Student: How does a nanobody grip a site where greasy side chains and an exposed glycine lie among charged residues? The target is a DUF4326 domain-containing protein from Haloplanus.

Target sequence: MSDTHTLPDDPVEAVRARVRGNLHVPETDHGRRIVHEPSGTELVSGRRFEPTKWIDRRSQFGNPFTLTEDGGDVDSRERAIALYKGWFRGQLAENSDFAHAVHDLYGERLGCWCLPRKCHGEVILEHLATAYGSQ

Starting nanobody: QVQLVESGGGLVQPGGSLRLSCAASGSISGFFEVGWYRQAPGEQRESVASMFLFGDTLYADSVKGRFTISRDNAKNTVALQMNSLKPEDTAVYYCHALKLYGGKAQNYWGQGTQVTVSS

Computed backbone of the complex, before any changes:
């Protein structure tokens, strides 16, 4: 069963079930905030929080693979995020300006529109958390 | 431009196996997605299995555990191993690939190969 448009019944637990490592999902924010406590970097819903950096479609960090509901040709959120993961890793390896821009996201409150639904910003935050301390 | 050619379709009894193969006319190593869709008569085309740039996979719920996608970048081929076939798997199966060109998604489709699962 596809859940591309379904909000979770327990959004905090739904987000907690899919995050890894040092990522914290606060109980009080309804799954709309994920924190990497060691670096202070956060992913938030812009509907709920004021971001310091936007990572949505209008930014260089946005997902170039657009869902059909947003006028594109990708038919599920799961596919769009899987495609983004490949694109993001490719950009990090081959585009030094992009890699520097991603590194500058440490400590920022990253804004998107998707949480508690799965979000391309989770790909970015997990990358930053994994790379933290290895420079 | 990339051309995709499927092979390996046919008639098989329920519970049987088939292996579909897709040969690409150019390199698939830089494609963001390669995969398989299927379309049964009177139905919409649906995604069956996808493999993404760095090896992550996604399967339709109806085929999980029975179908396995693989690719060989050196041979420019994508394969779908289909085990424990059921009559509802009867469809035309299409090879699919996706690449970015000029910042836009470019989709490539094969001509399709018929799979029929029947007693």
């Amino acid at each position: 069963m596809s859940d591309t448009h379904t909000l979770p019944d327990d959004p905090v637990e739904a987000v907690r079930a899919r995050v890894r490592g040092n990522l914290h999902v606060p109980e009080t924010d309804h799954g709309r905030r994920i924190v990497h406590e060691p670096s202070g970097t956060e992913l938030v819903s812009g509907r709920r929080f004021e971001p310091t950096k936007w990572i949505d479609r209008r930014s260089q960090f946005g997902n170039p693979f657009t869902l059909t509901e947003d006028g594109g040709d990708v038919d599920s959120r799961e596919r769009a995020i899987a495609l983004y993961k490949g694109w993001f890793r490719g950009q990090l390896a081959e585009n030094s300006d992009f890699a520097h821009a991603v590194h500058d996201l440490y400590g920022e409150r990253l804004g998107c529109w998707c949480l508690p639904r799965k979000c391309h910003g989770e790909v970015i935050l997990e990358h930053l958390a994994t790379a933290y301390g290895s420079q | 431009q990339v051309q995709l050619v499927e092979s390996g379709g046919g008639l098989v009894q329920p519970g049987g196996s088939l292996r579909l193969s897709c040969a690409a006319s150019g390199s698939i190593s830089g494609f963001f997605e390669v995969g398989w869709y299927r379309q049964a008569p009177g139905e919409q085309r649906e995604s069956v299995a996808s493999m993404f740039l760095f090896g992550d996979t996604l399967y339709a719920d109806s085929v999980k555990g029975r179908f396995t996608i693989s690719r060989d970048n050196a041979k420019n081929t994508v394969a779908l191993q289909m085990n424990s076939l059921k009559p509802e798997d009867t469809a035309v199966y299409y090879c699919h690939a996706l690449k970015l060109y000029g910042g836009k998604a470019q989709n490539y489709w094969g001509q399709g190969t018929q799979v029929t699962v029947s007693s």

Tutor: It has to cover the nonpolar surface without stranding the charges. All structures and outcomes here are computed predictions, untested by experiment. Numbering runs sequentially along each chain, with no antibody scheme.

In the starting design, our first reference, binder Phe32 in CDR1 rests on target Phe65, Gly86 and Trp87. From CDR2, Phe52, Leu53, Phe54 and Leu58 lie along the target helix between Glu78 and Arg89, while Leu98 and Leu100 in CDR3 meet target Phe65. Binder Glu33 and Asp56 form salt bridges with target Arg79 and Lys85, respectively.

Student: What happens with F32L and F52N?

Tutor: Predicted binding is greatly reduced, and no reliable pose emerges. In the reference, Phe52 covers target Arg79, Ala82 and Leu83. A small, polar asparagine probably covers them poorly, though its effect cannot be separated here from that of shrinking Phe32.

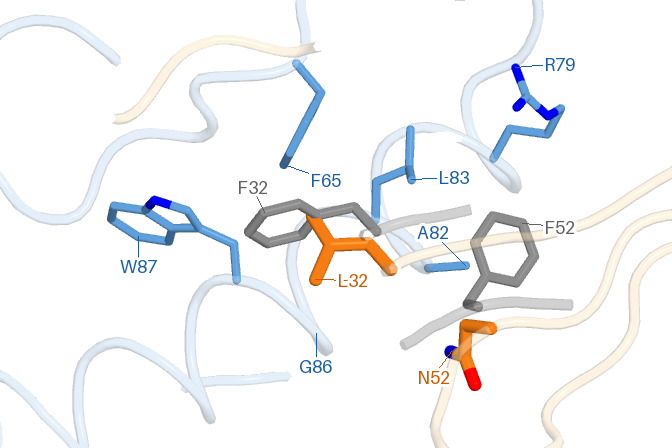
F32L and F52N, old side chains gray and new ones orange, with target residues including Phe65, Leu83 and Trp87 in blue. Dashes in these pictures mark polar contacts in a single prediction; some don't hold up in repeat predictions, and the text doesn't count them.

Student: And D56S with N107D?

Tutor: This design comes out far behind in the prediction, with its placement uncertain. Serine cannot keep the salt bridge to target Lys85. Binder Asn107 hydrogen-bonds to target Asp73, so an aspartate there may turn attraction into repulsion.

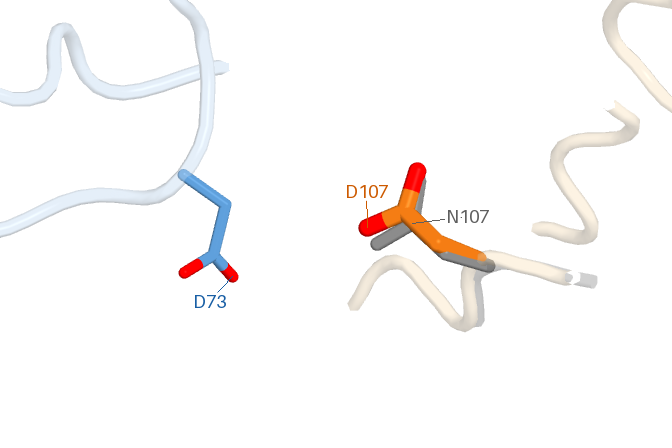
N107D beside target Asp73.

Student: What about E33P and L100R?

Tutor: They are expected to hurt badly. Without a dependable pose, I can only reason from the reference: proline removes the charge that pairs with target Arg79, and arginine brings a charge where leucine lies against target Phe65.

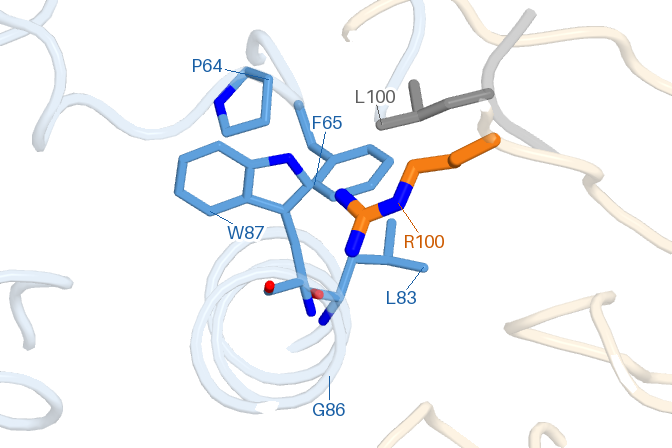
L100R laid onto the reference pose, near target Phe65, Leu83 and Trp87.

Student: How do F52V, F54Y and A105R fare?

Tutor: The modelled interface deteriorates. Tyr54 adds a backbone hydrogen bond with target Arg89, and Arg105 a salt bridge with target Asp73. But Val52 no longer reaches target Arg79, and binder Leu53 and Leu98 lose their packing. The new polar contacts apparently fail to repay those losses.

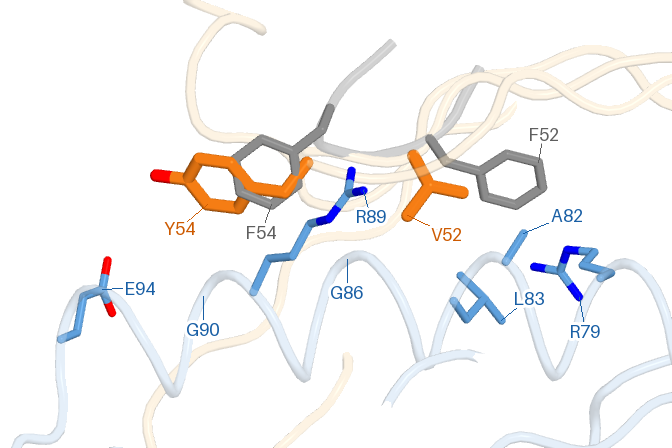
F54Y and F52V with target Arg79, Ala82, Leu83 and Arg89.

Student: What do F32L and L100M do?

Tutor: Predicted binding is improved, and this becomes the reference. Leu32 keeps the contacts with target Phe65, Gly86 and Trp87, while Met100 reaches Trp87 as well as Phe65. Binder Glu33 also gains target Leu83, though Leu98 leaves Phe65. Flexible methionine may fit well against the two rings, but the mutations share the credit. Since F32L is acceptable here, F52N looks the likelier culprit earlier.

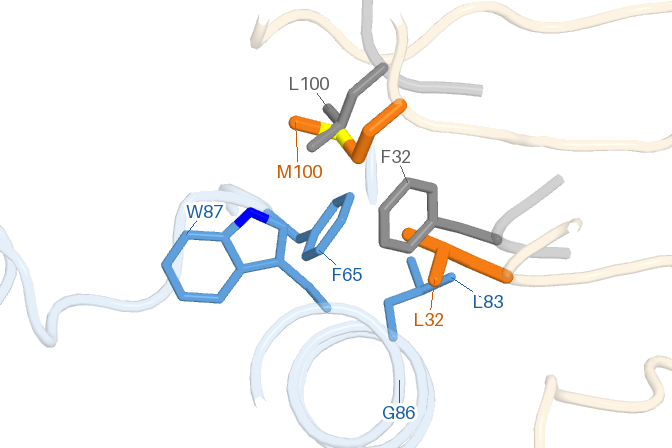
F32L and L100M with target Phe65, Leu83, Gly86 and Trp87.

Student: From there, what about D56L and N107S?

Tutor: Predicted binding falls sharply. Leu56 touches target Ala82 but gives up the salt bridge to Lys85. Position 107 has no steady contact in either this reference or the variant, so the lost charge pair is the more plausible cause.

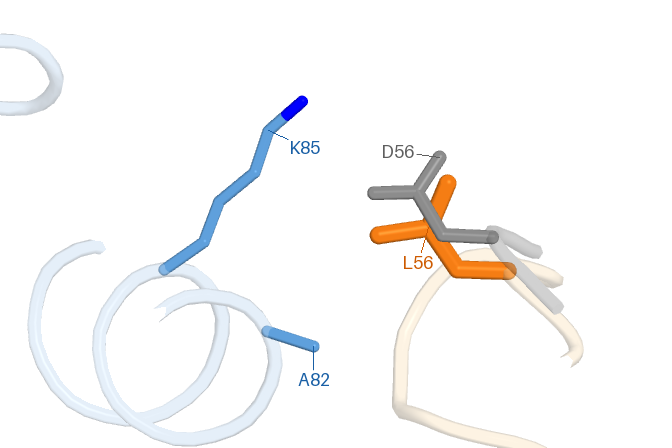
D56L with target Ala82 and Lys85.

Student: And L32I, L58F and L98T together?

Tutor: They land far behind in the prediction, with no settled pose. Isoleucine and threonine branch close to the backbone, which may spoil the fit of Leu32 against target Phe65 and Trp87, and of Leu98 against Leu83. The added bulk at 58 could also matter.

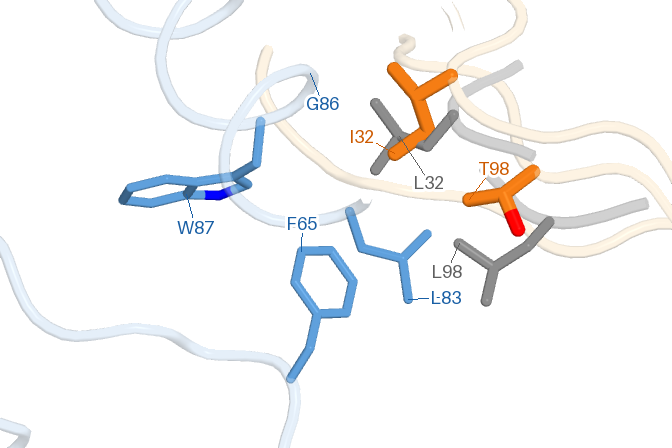
L32I and L98T with target Phe65, Leu83, Gly86 and Trp87.

Student: What comes of L32S, F52N and D56E?

Tutor: Predicted binding is much reduced, and the nanobody cannot be placed reliably. Two hydrophobic side chains become small and polar, probably uncovering target Phe65, Leu83 and Trp87. Glutamate keeps the charge at 56, but its own effect is hidden.

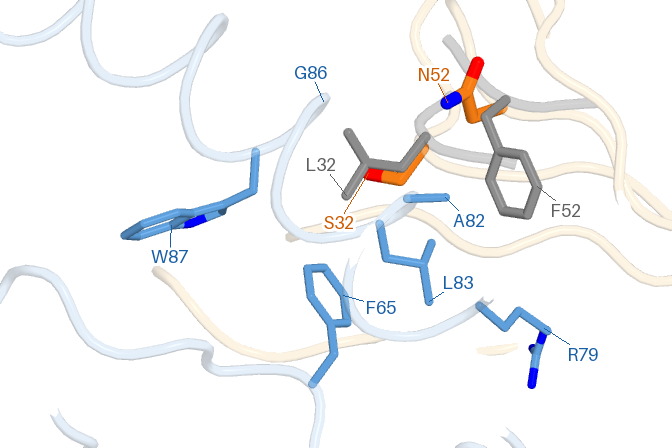
L32S and F52N with target Phe65, Arg79, Leu83 and Trp87.

Student: How about L58F with N107H?

Tutor: The modelled interface deteriorates markedly. Phe58 meets target Glu78 and Arg79 just as leucine does, and His107 gains a hydrogen bond to target Asp73. Binder Glu33 slips off target Leu83, but the contacts do not explain so large a drop.

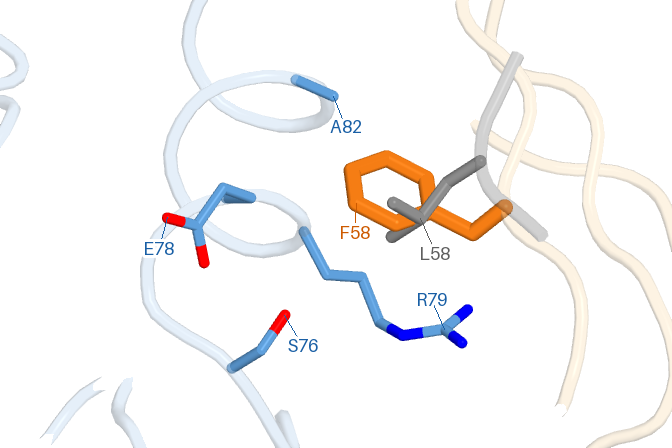
L58F with target Ser76, Glu78, Arg79 and Ala82.

Student: And L32Y, S50T and F54Y?

Tutor: These are expected to hurt a great deal. Both tyrosines keep their predecessors' partners, and Thr50 hydrogen-bonds to target Arg79 as serine does. Binder Met100, however, loses target Trp87. Crowding by Tyr32 is one possibility, though the contacts give only a thin explanation.

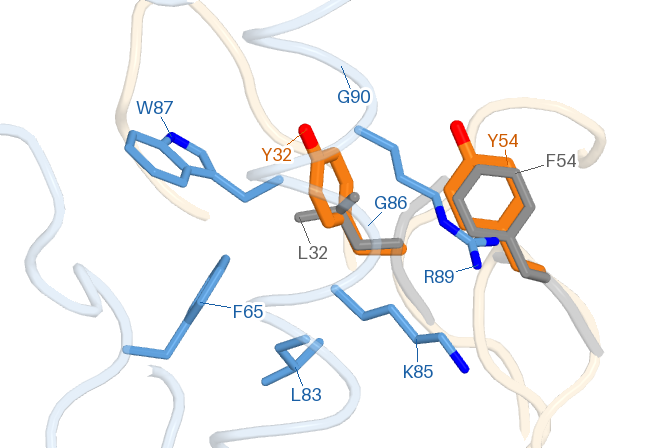
L32Y and F54Y with target Phe65, Gly86, Trp87 and Arg89.

Student: What follows from S50T, L98E and A105I?

Tutor: A large reduction in predicted binding, with no trustworthy pose. Binder Leu98 sits against target Leu83, and burying a carboxylate there would cost it its water. That makes L98E a suspect without clearing the other mutations.

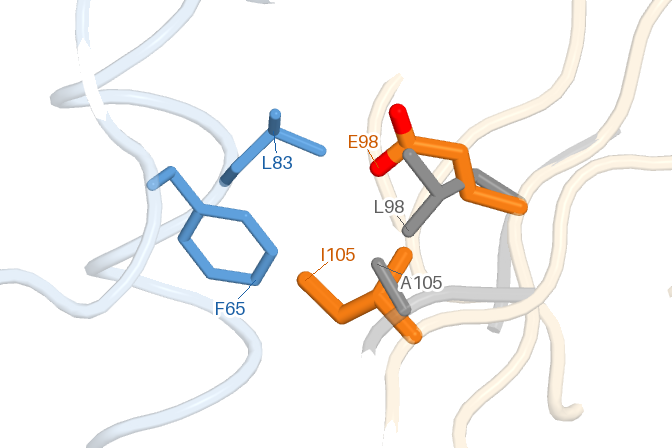
L98E and A105I laid onto the reference pose, with target Phe65 and Leu83.

Student: What about L32F, S50A and F52P?

Tutor: The design trails far behind in the prediction, and its docking is unresolved. Alanine cannot make the hydrogen bond from Ser50 to target Arg79. Proline removes the aromatic ring lying on the target helix and may also distort CDR2.

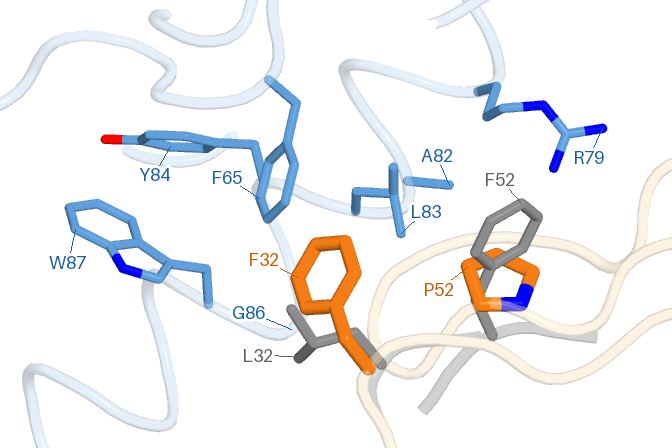
L32F and F52P laid onto the reference pose, with target Phe65, Arg79, Leu83 and Trp87.

Student: And L32F with F52L and L98I?

Tutor: The modelled interface deteriorates severely. Phe32 adds target Leu83, but Leu52 only grazes the helix, and Ile98 trades Leu83 for Phe65. Binder Leu53 and Phe54 lose their contacts, while framework Tyr37 and Ser47 meet target Arg79 and Asp75. The nanobody seems to shift, so hydrophobicity alone may not suffice at 52.

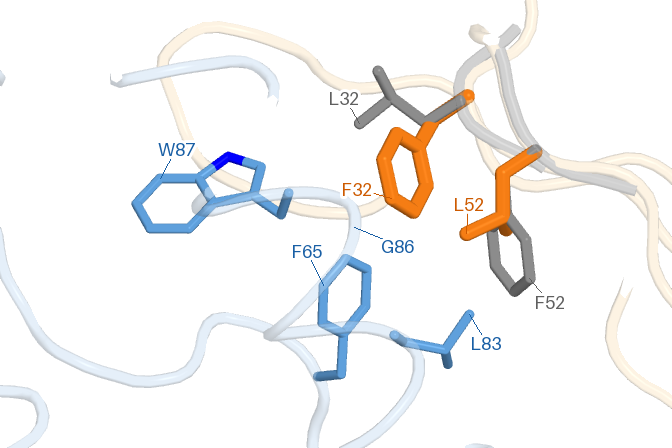
L32F and F52L, with the old binder laid onto the new pose, near target Phe65, Leu83, Gly86 and Trp87.

Student: How do F52H, M100L and N107H do?

Tutor: Predicted binding drops steeply. His52 keeps target Ala82 and Leu83 but loses Arg79. Leu100 only brushes target Phe65 and Trp87, binder Leu32 loses Trp87, and His107 scarcely reaches target Asp73. Thinner packing in both CDR2 and the aromatic patch is a reasonable explanation.

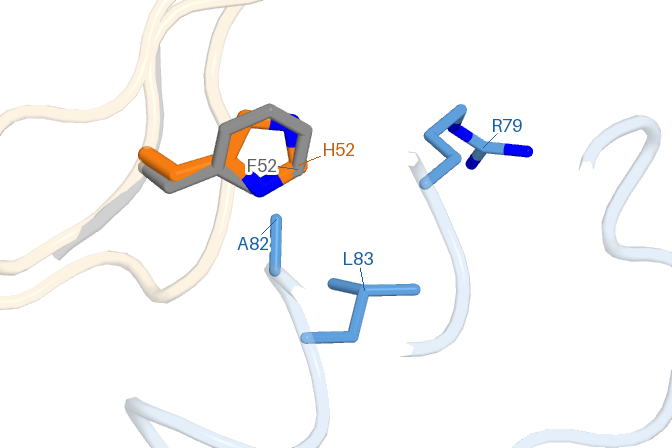
F52H with target Arg79, Ala82 and Leu83.

Student: What happens with V34I, F54G and A105P?

Tutor: This design comes out ahead in the prediction and becomes the reference. Gly54 exchanges ring packing on target Gly86 and Arg89 for a backbone hydrogen bond with Arg89, and binder Asp56 settles against target Ala82 and Lys85. Perhaps losing the ring lets CDR2 approach more closely. Pro105 rests on target Phe65, which alanine only skims, while Ile34 has no steady target contact. No mutation is isolated, so the gain belongs to the set.

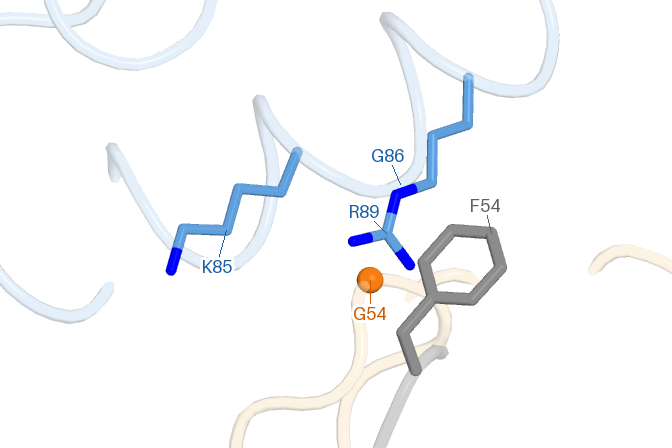
F54G with target Lys85, Gly86 and Arg89.

Student: And L98V with Y101V?

Tutor: Predicted binding is essentially unchanged, so the reference stays. Val98 still meets target Leu83, position 101 has no steady contact either way, and binder Asn107 picks up a hydrogen bond to target Asp73. Branching near the backbone therefore seems tolerable at 98, and if threonine is a problem there, its polarity is the likelier reason.

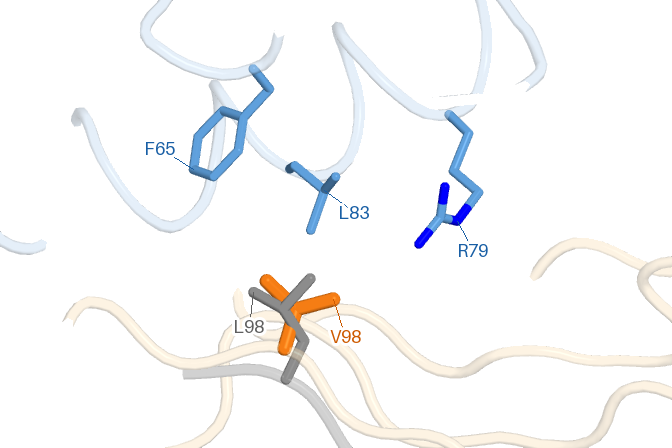
L98V with target Phe65, Arg79 and Leu83.

Student: Which design is best overall?

Tutor: The one carrying F32L, V34I, F54G, L100M and A105P. It is far ahead of the start in the prediction, with a confidently modelled interface.

Its sequence: QVQLVESGGGLVQPGGSLRLSCAASGSISGFLEIGWYRQAPGEQRESVASMFLGGDTLYADSVKGRFTISRDNAKNTVALQMNSLKPEDTAVYYCHALKMYGGKPQNYWGQGTQVTVSS

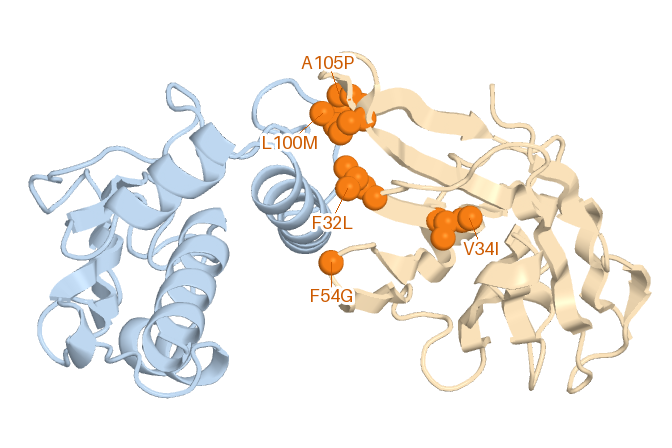
The whole final complex, target pale blue and binder pale orange, with side chains that differ from the start as orange spheres.

Student: So what does this target want from a binder?

Tutor: The predictions favor a close-fitting nonpolar core with acidic partners for the nearby basic residues. Binder Leu32 and Met100 cover target Phe65 and Trp87, with Pro105 also on Phe65. Phenylalanine at 52 spans target Arg79, Ala82 and Leu83, and every design replacing it falls behind, although always with other mutations present. Leucine or valine suits 98, and leucines at 53 and 58 line the helix. Binder Glu33 and Asp56 pair with target Arg79 and Lys85, while glycine at 54 can engage Arg89 without a side chain.

The predictions argue against removing those acids, shrinking Phe52, or putting polar or charged groups at 32, 98 and 100. They also caution against chasing extra hydrogen bonds at the rim at the expense of central packing.